Client: Which surface of the target, a Bacteroidota copper chaperone, does this nanobody cover?

Target: MKTYRFKTNIHCSNCVRSVSAFLNDSKIQHWEVDTHHPDKILTVNTEVLSADEVKALVEEAGFDAQALQND

Starting nanobody: QVQLQESGGGLVQAGSSLRLACAATGSTFGIVSMGWYRQAPGKQRGMVAIILDTGLTVYADSVKGRFTISRDNAKNTVYLQMNSLKPEDTATYYCHARQRDYSRGPHGYTHYWGQGTQVTVSS

Predicted complex (target, then binder):
């Protein structure tokens, strides 16, 4: 199980709904966005996708994502 | 510029299959995704299936398990295999491509659309 975190511009409930069409996928076990955080942190749990692939899904949905270092 | 040409639509009975094809021609370097959207009369255009240049696929919930998107990189062509068609699948199907466009900045993209192909599923 891999956990990725991204700084994003997913800032509102409509934005979260838009990205959900791309992240609600069997290859993603869990995801959530903290829209109250200044950096709009997206957390994704996946066994099979790379960070670059998750970033590409966010970009396909119309948003930006920058991978954060694991801590 | 990129030109998208759809083919494979038609009129079929419910339960039938169709296969759509979309060929990309022109300046196709930097295409990062291709896929299919559909629009029924009086409704907004919606995503059906997308394939990324990495091979990752995404499907609308309404088509999961029935539709399969695939890509032939040698021909810059994507296919949509549509099985177990239902009357609610009736729509104009549009090919879409997203291409990196550095003239719009490091995160800029240009979007291309085909002219559409009609799929009609009768009961």
């Amino acid at each position: 199980m891999k956990t990725y975190r991204f700084k994003t511009n997913i800032h509102c409930s409509n934005c979260v709904r838009s990205v959900s069409a791309f992240l609600n996928d069997s290859k993603i076990q869990h995801w959530e966005v903290d829209t109250h955080h200044p950096d709009k942190i997206l957390t994704v749990n996946t066994e099979v996708l790379s960070a670059d692939e998750v970033k590409a899904l966010v970009e396909e949905a119309g948003f930006d994502a920058q991978a954060l270092q694991n801590d | 510029q990129v030109q998208l040409q759809e083919s494979g639509g038609g009129l079929v009975q419910a339960g039938s299959s169709l296969r759509l094809a979309c060929a990309a021609t022109g300046s196709t370097f930097g295409i990062v995704s291709m896929g299919w959207y559909r629009q029924a009369p009086g409704k907004q255009r919606g995503m059906v299936a997308i394939i990324l240049d990495t091979g990752l696929t995404v499907y609308a919930d309404s088509v999961k398990g029935r539709f399969t998107i695939s890509r032939d990189n040698a021909k810059n062509t994507v296919y949509l295999q549509m099985n177990s068609l239902k009357p609610e699948d009736t729509a104009t199907y549009y090919c879409h491509a997203r291409q990196r466009d550095y003239s719009r900045g490091p995160h800029g993209y240009t979007h291309y659309w085909g002219q559409g192909t009609q799929v009609t599923v009768s009961s």

Consultant: A largely helical patch, where the target's hydrophobic Phe22, Leu49 and Leu57 lie alongside acidic Glu59 and Glu60. All structures and binding effects here are predicted, not measured. Numbering runs sequentially along each chain, without an antibody scheme. Mutated residues are always the binder's, and the residues they touch are the target's.

Client: Take serine in place of Ile50, isoleucine in place of Arg98 and alanine in place of Tyr109. Ile50 in CDR2 touches Phe22 and Glu60; in CDR3, Arg98 salt-bridges Glu60 and Tyr109 hydrogen-bonds to Glu59. Does the binder hold on differently?

Consultant: Yes, its predicted hold weakens, with no reliable pose. Losing partners for both glutamates may contribute. The starting sequence remains the working design.

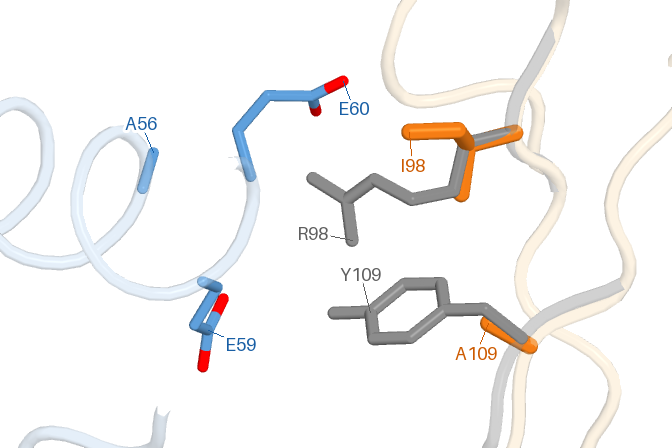
Isoleucine in place of Arg98 and alanine in place of Tyr109 on the earlier pose, with old side chains gray, new ones orange, and target Ala56, Glu59 and Glu60 blue. In every panel, a dashed line is a polar contact in that particular model; some don't hold up in repeat predictions, and the text doesn't count them.

Client: What is expected from arginine in place of Ser33 and asparagine in place of both Leu52 and Arg98? Ser33 in CDR1 hydrogen-bonds to Glu60, Arg98 pairs with it, and Leu52 in CDR2 touches Ala56.

Consultant: Probably diminished binding, so none is kept. No clear pose emerges, and the three effects cannot be separated.

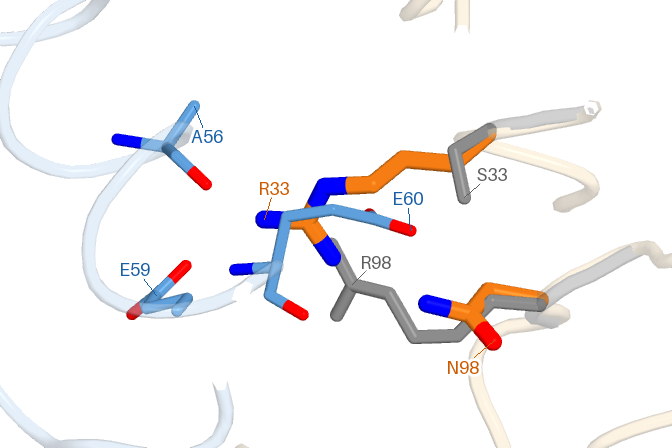
The mutations to Asn98 and Arg33, overlaid near target Ala56, Glu59 and Glu60.

Client: Consider valine in place of Ile50, which rests against Phe22 and Glu60. Does it raise, lower or preserve binding?

Consultant: It raises predicted binding and enters the working design. Val50 keeps only the Glu60 contact. Binder Thr54 gains a hydrogen bond to Glu53, while Arg98 trades packing against Glu60 for a salt bridge to Glu59 and a hydrogen bond to Ala56's backbone. The smaller side chain may let the loops settle differently.

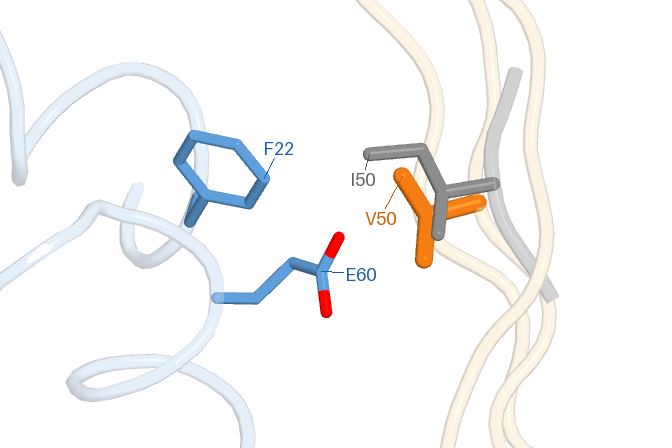
Valine in place of Ile50, with target Phe22 and Glu60.

Client: Arg98 now bonds with Ala56, Glu59 and Glu60. Would tyrosine in its place improve, impair or maintain binding?

Consultant: It is predicted to impair binding severely, leaving no dependable pose. Neutral tyrosine cannot form the two salt bridges, which this design seems to need.

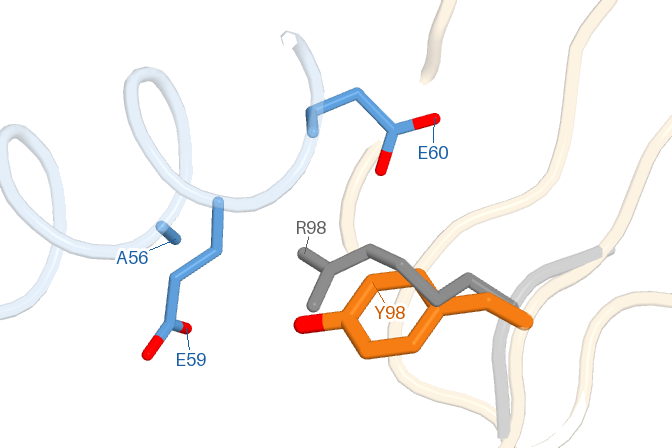
Tyrosine in place of Arg98, overlaid near target Ala56, Glu59 and Glu60.

Client: Leu56 in CDR2 nestles among Lys27, Leu49, Glu53 and Leu57. How does alanine in its place alter recognition?

Consultant: Predicted recognition worsens greatly, and placement becomes uncertain. A methyl group is probably too small to fill the space between those side chains.

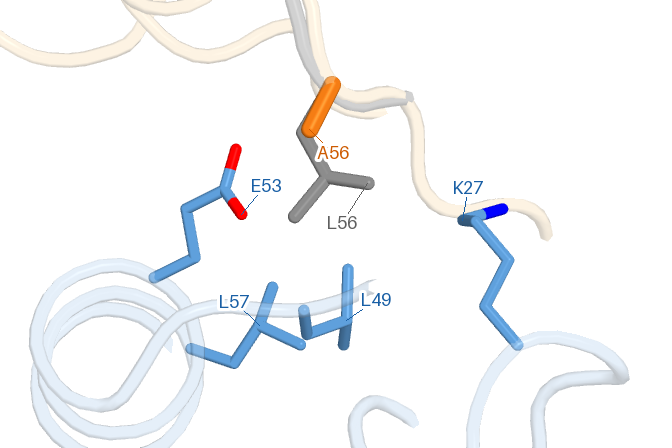
Alanine in place of Leu56, overlaid near target Lys27, Leu49, Glu53 and Leu57.

Client: With glycine in place of Ser33, which hydrogen-bonds to Glu60, does the hold change?

Consultant: Yes, the modelled hold loosens. Gly33 hardly reaches Glu60. Binder Val50 and Leu52 gain packing, but the hydrogen bonds from Thr54 to Glu53 and Arg98 to Ala56 disappear. The serine hydroxyl probably helps position the binder, and it stays.

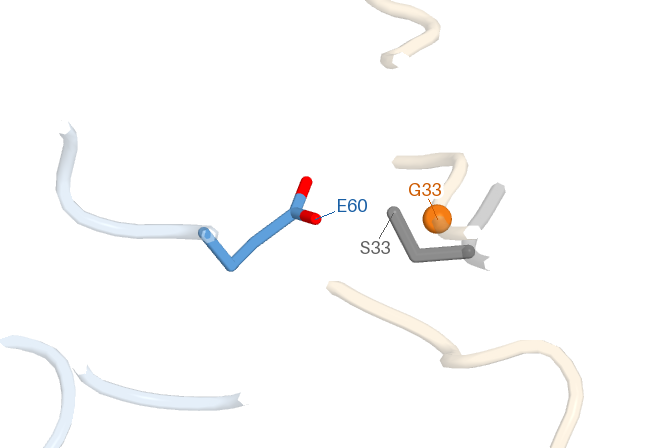
Glycine in place of Ser33, with target Glu60.

Client: What should we expect from isoleucine in place of Leu56 and tyrosine in place of Arg98? The leucine sits against Leu49 and Leu57; the arginine bridges Glu59 and Glu60.

Consultant: Much weaker predicted binding, without a trustworthy pose. That tyrosine is already damaging alone in this design, so we learn little about isoleucine.

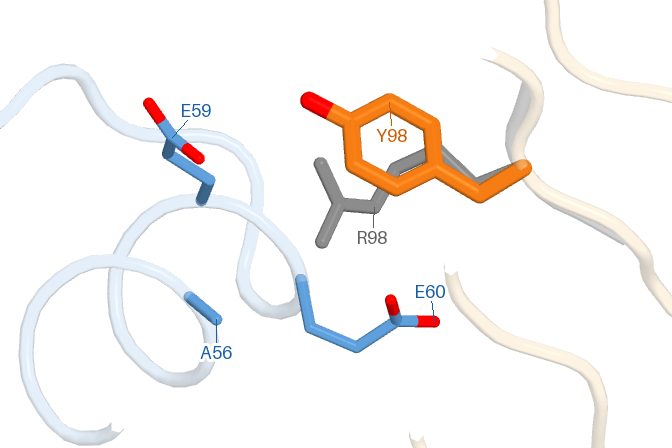
Tyrosine in place of Arg98, overlaid near target Ala56, Glu59 and Glu60.

Client: Consider glutamate in place of both Ser33, Glu60's partner, and Leu56, which touches Glu53 and the target leucines. Does binding rise, fall or hold?

Consultant: Computed binding falls steeply, and the pose is unresolved. Both new charges would approach target glutamates, so repulsion is plausible, along with lost hydrophobic packing.

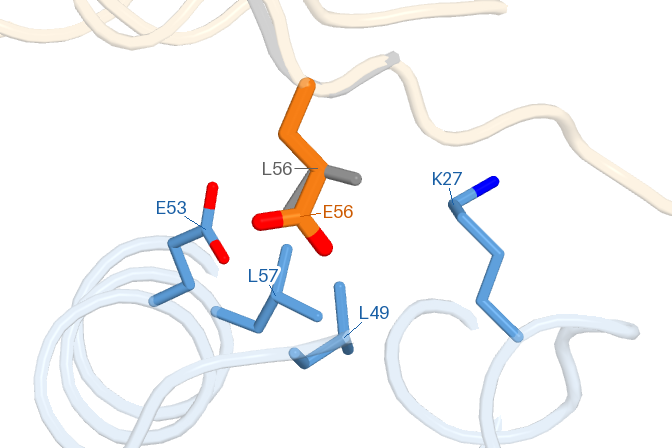
Glutamate in place of Leu56, overlaid near target Lys27, Leu49, Glu53 and Leu57.

Client: In CDR2, Val50 touches Glu60, Thr57's backbone bonds to Lys27, and Val58 meets Phe22 and Leu57. Estimate the effect of phenylalanine in place of Val50, tyrosine in place of Thr57 and lysine in place of Val58.

Consultant: They are expected to impair binding. No firm pose explains why, though the ring might crowd the interface and lysine would bring charge to a hydrophobic spot.

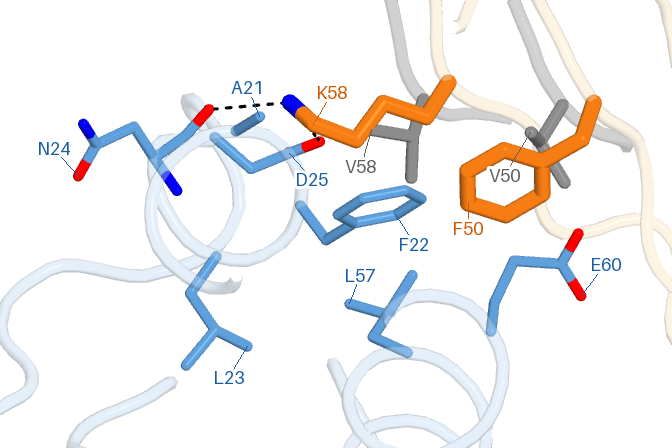
The mutations to Lys58 and Phe50, with target residues including Phe22, Leu57 and Glu60.

Client: Val50 leans on Glu60, which His96 in CDR3 only grazes. How do leucine in place of Val50 and lysine in place of His96 alter recognition?

Consultant: Predicted recognition improves, and both join the working design. Leu50 reaches Phe22 as well as Glu60, and Lys96 salt-bridges Glu60. Binder Leu52, Thr54 and Arg98 gain packing, although Met47 leaves Ala21 and Arg98 loses its Ala56 bond. Fuller packing, the new charge pair or both could be responsible.

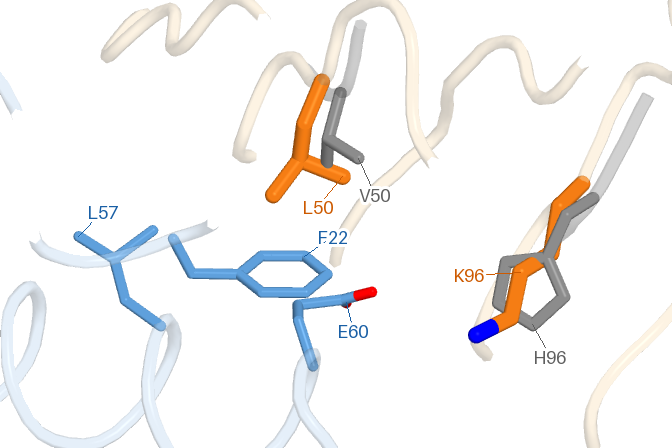
The mutations to Leu50 and Lys96, with target Phe22, Leu57 and Glu60.

Client: Leu50 touches Phe22 and Glu60, and Arg98 bridges Glu59 and Glu60. With valine in place of Leu50 and tyrosine in place of Arg98, does the hold differ?

Consultant: Yes, the predicted hold is far weaker, with no convincing pose. Lys96 apparently cannot offset these mutations by itself.

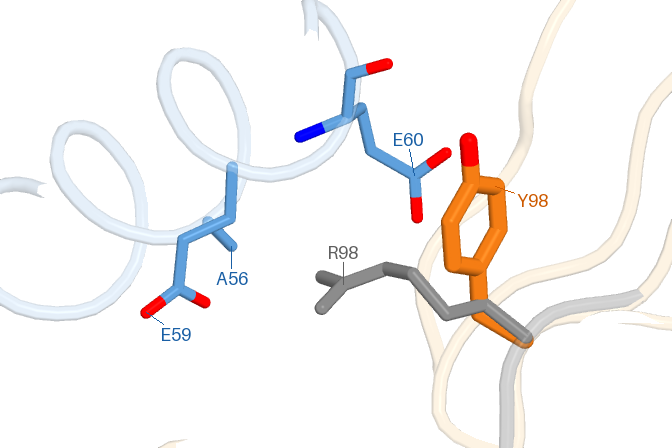
Tyrosine in place of Arg98, overlaid near target Ala56, Glu59 and Glu60.

Client: What is expected from valine in place of Leu50 and tyrosine in place of Arg98, plus glutamate in place of Tyr109, which lies against Glu59 and hydrogen-bonds to it?

Consultant: Improved predicted binding, so the working design takes all three. Val50 touches Glu60, Tyr98 rests on Glu59, and Glu109 has no lasting target contact. In the binder's framework, Tyr37 gains Phe22 packing and a hydrogen bond to Glu60, Met47 regains Ala21, and Lys64 loses its bond to Asn24.

Only position 109 differs from the previous variant, so that mutation makes the difference in this setting. Its contacts do not explain why; perhaps tyrosines at 98 and 109 compete for room beside Glu59.

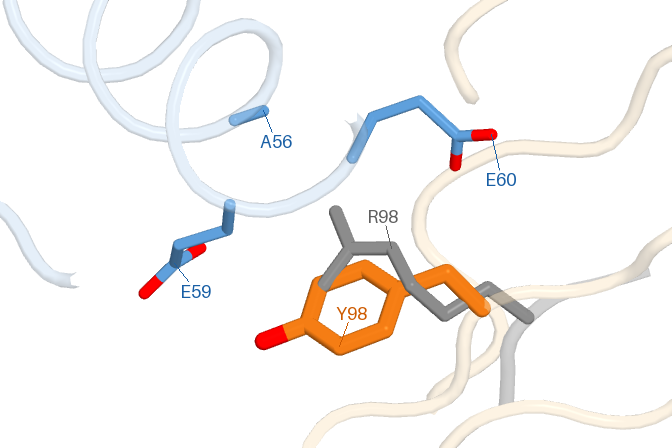
Tyrosine in place of Arg98, with target Ala56, Glu59 and Glu60.

Client: Now Leu52 touches Glu53, Ala56 and Leu57, Tyr98 touches Glu59, and Arg100 in CDR3 salt-bridges Asp52 and Glu59. Consider valine in place of Leu52, asparagine in place of Tyr98 and glutamate in place of Arg100. Which way does binding move?

Consultant: Sharply down in the prediction, with no settled pose. Reversing a charge beside two target acids is a plausible cause, but the smaller side chains could also lose packing.

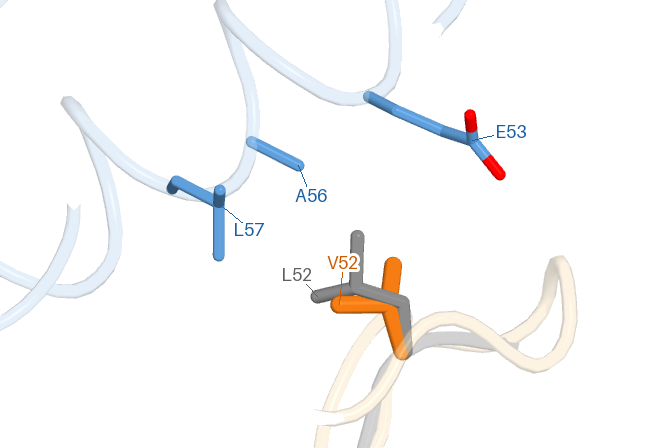
Valine in place of Leu52, overlaid near target Glu53, Ala56 and Leu57.

Client: From those same contacts, would isoleucine in place of Leu52 and phenylalanine in place of both Tyr98 and Arg100 improve, impair or maintain binding?

Consultant: They are predicted to impair it greatly, leaving the docking uncertain. Losing Arg100's salt bridges may matter, though no variant isolates that residue.

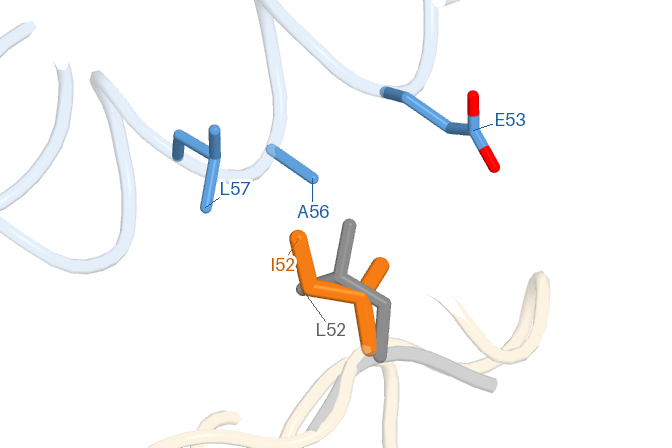
Isoleucine in place of Leu52, overlaid near target Glu53, Ala56 and Leu57.

Client: Val50 meets Glu60, Thr57 bonds to Lys27, and Val58 covers Phe22 and Leu57. How does recognition change with threonine in place of Val50, arginine in place of Thr57 and proline in place of Val58?

Consultant: Modelled recognition becomes much worse, and no pose is reliable. Proline might distort the neighbouring backbone that bonds to Lys27, though the other mutations may contribute.

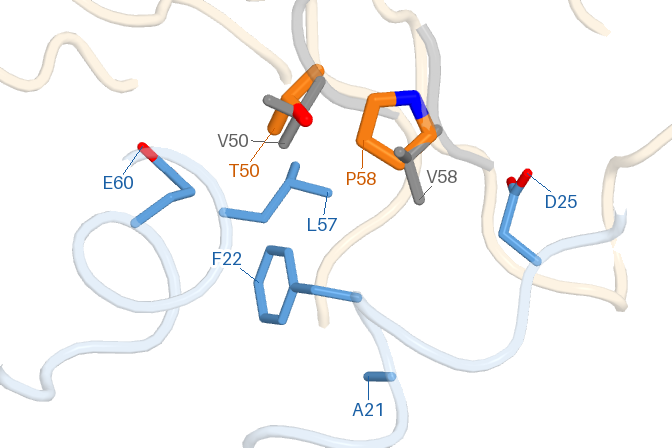
The mutations to Pro58 and Thr50, overlaid near target residues including Phe22, Leu57 and Glu60.

Client: With just glycine in place of Val58, against Phe22 and Leu57, does the binder hold differently?

Consultant: Yes, it loses much of its predicted hold and has no clear placement. Glycine removes the hydrophobic side chain and may also loosen the backbone.

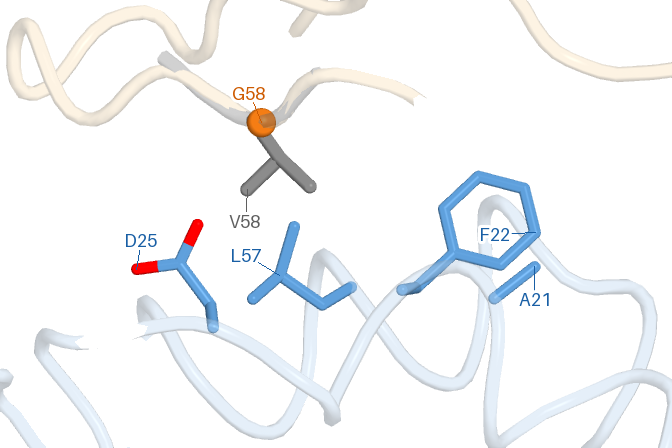
Glycine in place of Val58, overlaid near target Ala21, Phe22, Asp25 and Leu57.

Client: Leu52 lies along Glu53, Ala56 and Leu57, while His111 in CDR3 just brushes Glu59 and Glu60. What is expected from tyrosine in place of Leu52 and asparagine in place of His111?

Consultant: Greatly diminished predicted binding, without a dependable pose. Tyrosine may be too bulky against the helix, but its effect cannot be separated from asparagine's.

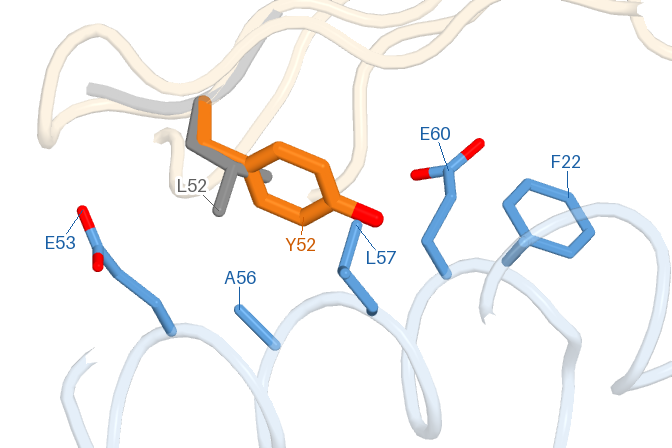
Tyrosine in place of Leu52, overlaid near target residues including Glu53, Ala56 and Leu57.

Client: Val32 in CDR1 skims Ala56, Ser33 bonds to Glu60, and Leu56 sits by Leu49 and Leu57. Consider threonine in place of Val32, arginine in place of Ser33 and isoleucine in place of Leu56. Is binding raised, lowered or preserved?

Consultant: Computed binding is far lower, and the pose is undetermined. Arginine could attract Glu60 but may not fit serine's space, and isoleucine's branching may suit its niche poorly.

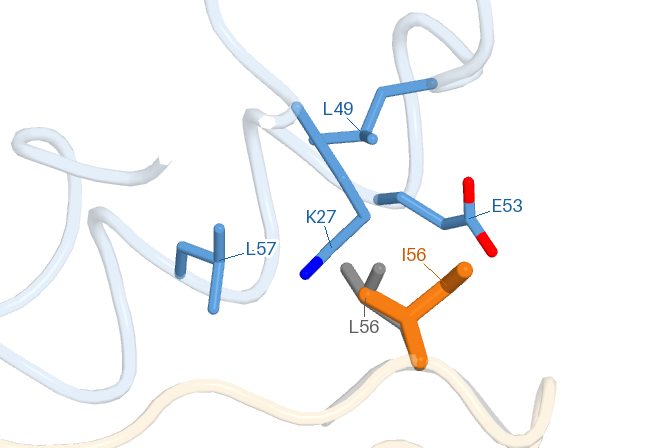
Isoleucine in place of Leu56, overlaid near target Lys27, Leu49, Glu53 and Leu57.

Client: Which design comes out best overall?

Consultant: The one carrying Val50, Lys96, Tyr98 and Glu109. It is predicted to bind far better than the start, with moderate confidence in its interface.

Final nanobody: QVQLQESGGGLVQAGSSLRLACAATGSTFGIVSMGWYRQAPGKQRGMVAVILDTGLTVYADSVKGRFTISRDNAKNTVYLQMNSLKPEDTATYYCKAYQRDYSRGPHGETHYWGQGTQVTVSS

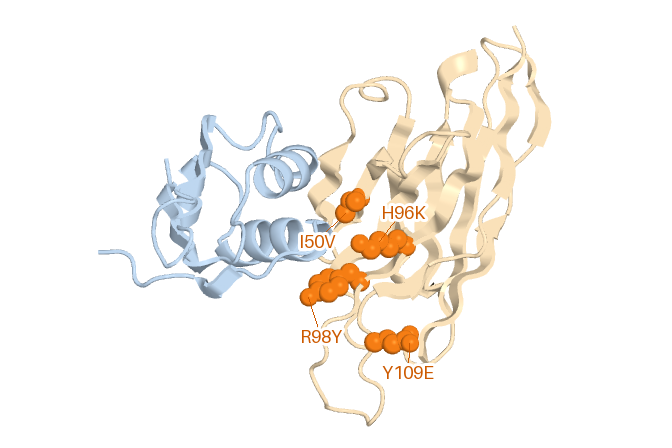
The whole final complex, with the target pale blue, the binder pale orange and side chains that differ from the start as orange spheres.

Client: So what does this target want from a binder?

Consultant: The predictions favor hydrophobic packing bordered by partners for its acids. Binder Leu52, Leu56 and Val58 gather around target Leu57, while Tyr37, Met47 and Val58 cover target Phe22. Single mutations support keeping the nonpolar bulk at binder positions 56 and 58, and valine or leucine suits position 50, depending on its neighbours.

Target Glu60 takes hydrogen bonds from binder Ser33 and Tyr37 and a salt bridge from Lys96. Binder Thr54 bonds to target Glu53, and Arg100 pairs with target Asp52 and Glu59. Tyrosine at binder position 98 is favored only in the design that also carries Glu109.

The predictions argue against trimming binder Ser33, Leu56 or Val58. Less certainly, because those mutations come in groups, they discourage acids facing the target's acids, losing Arg100, large side chains at 33, and aromatic rings at 50 or 52.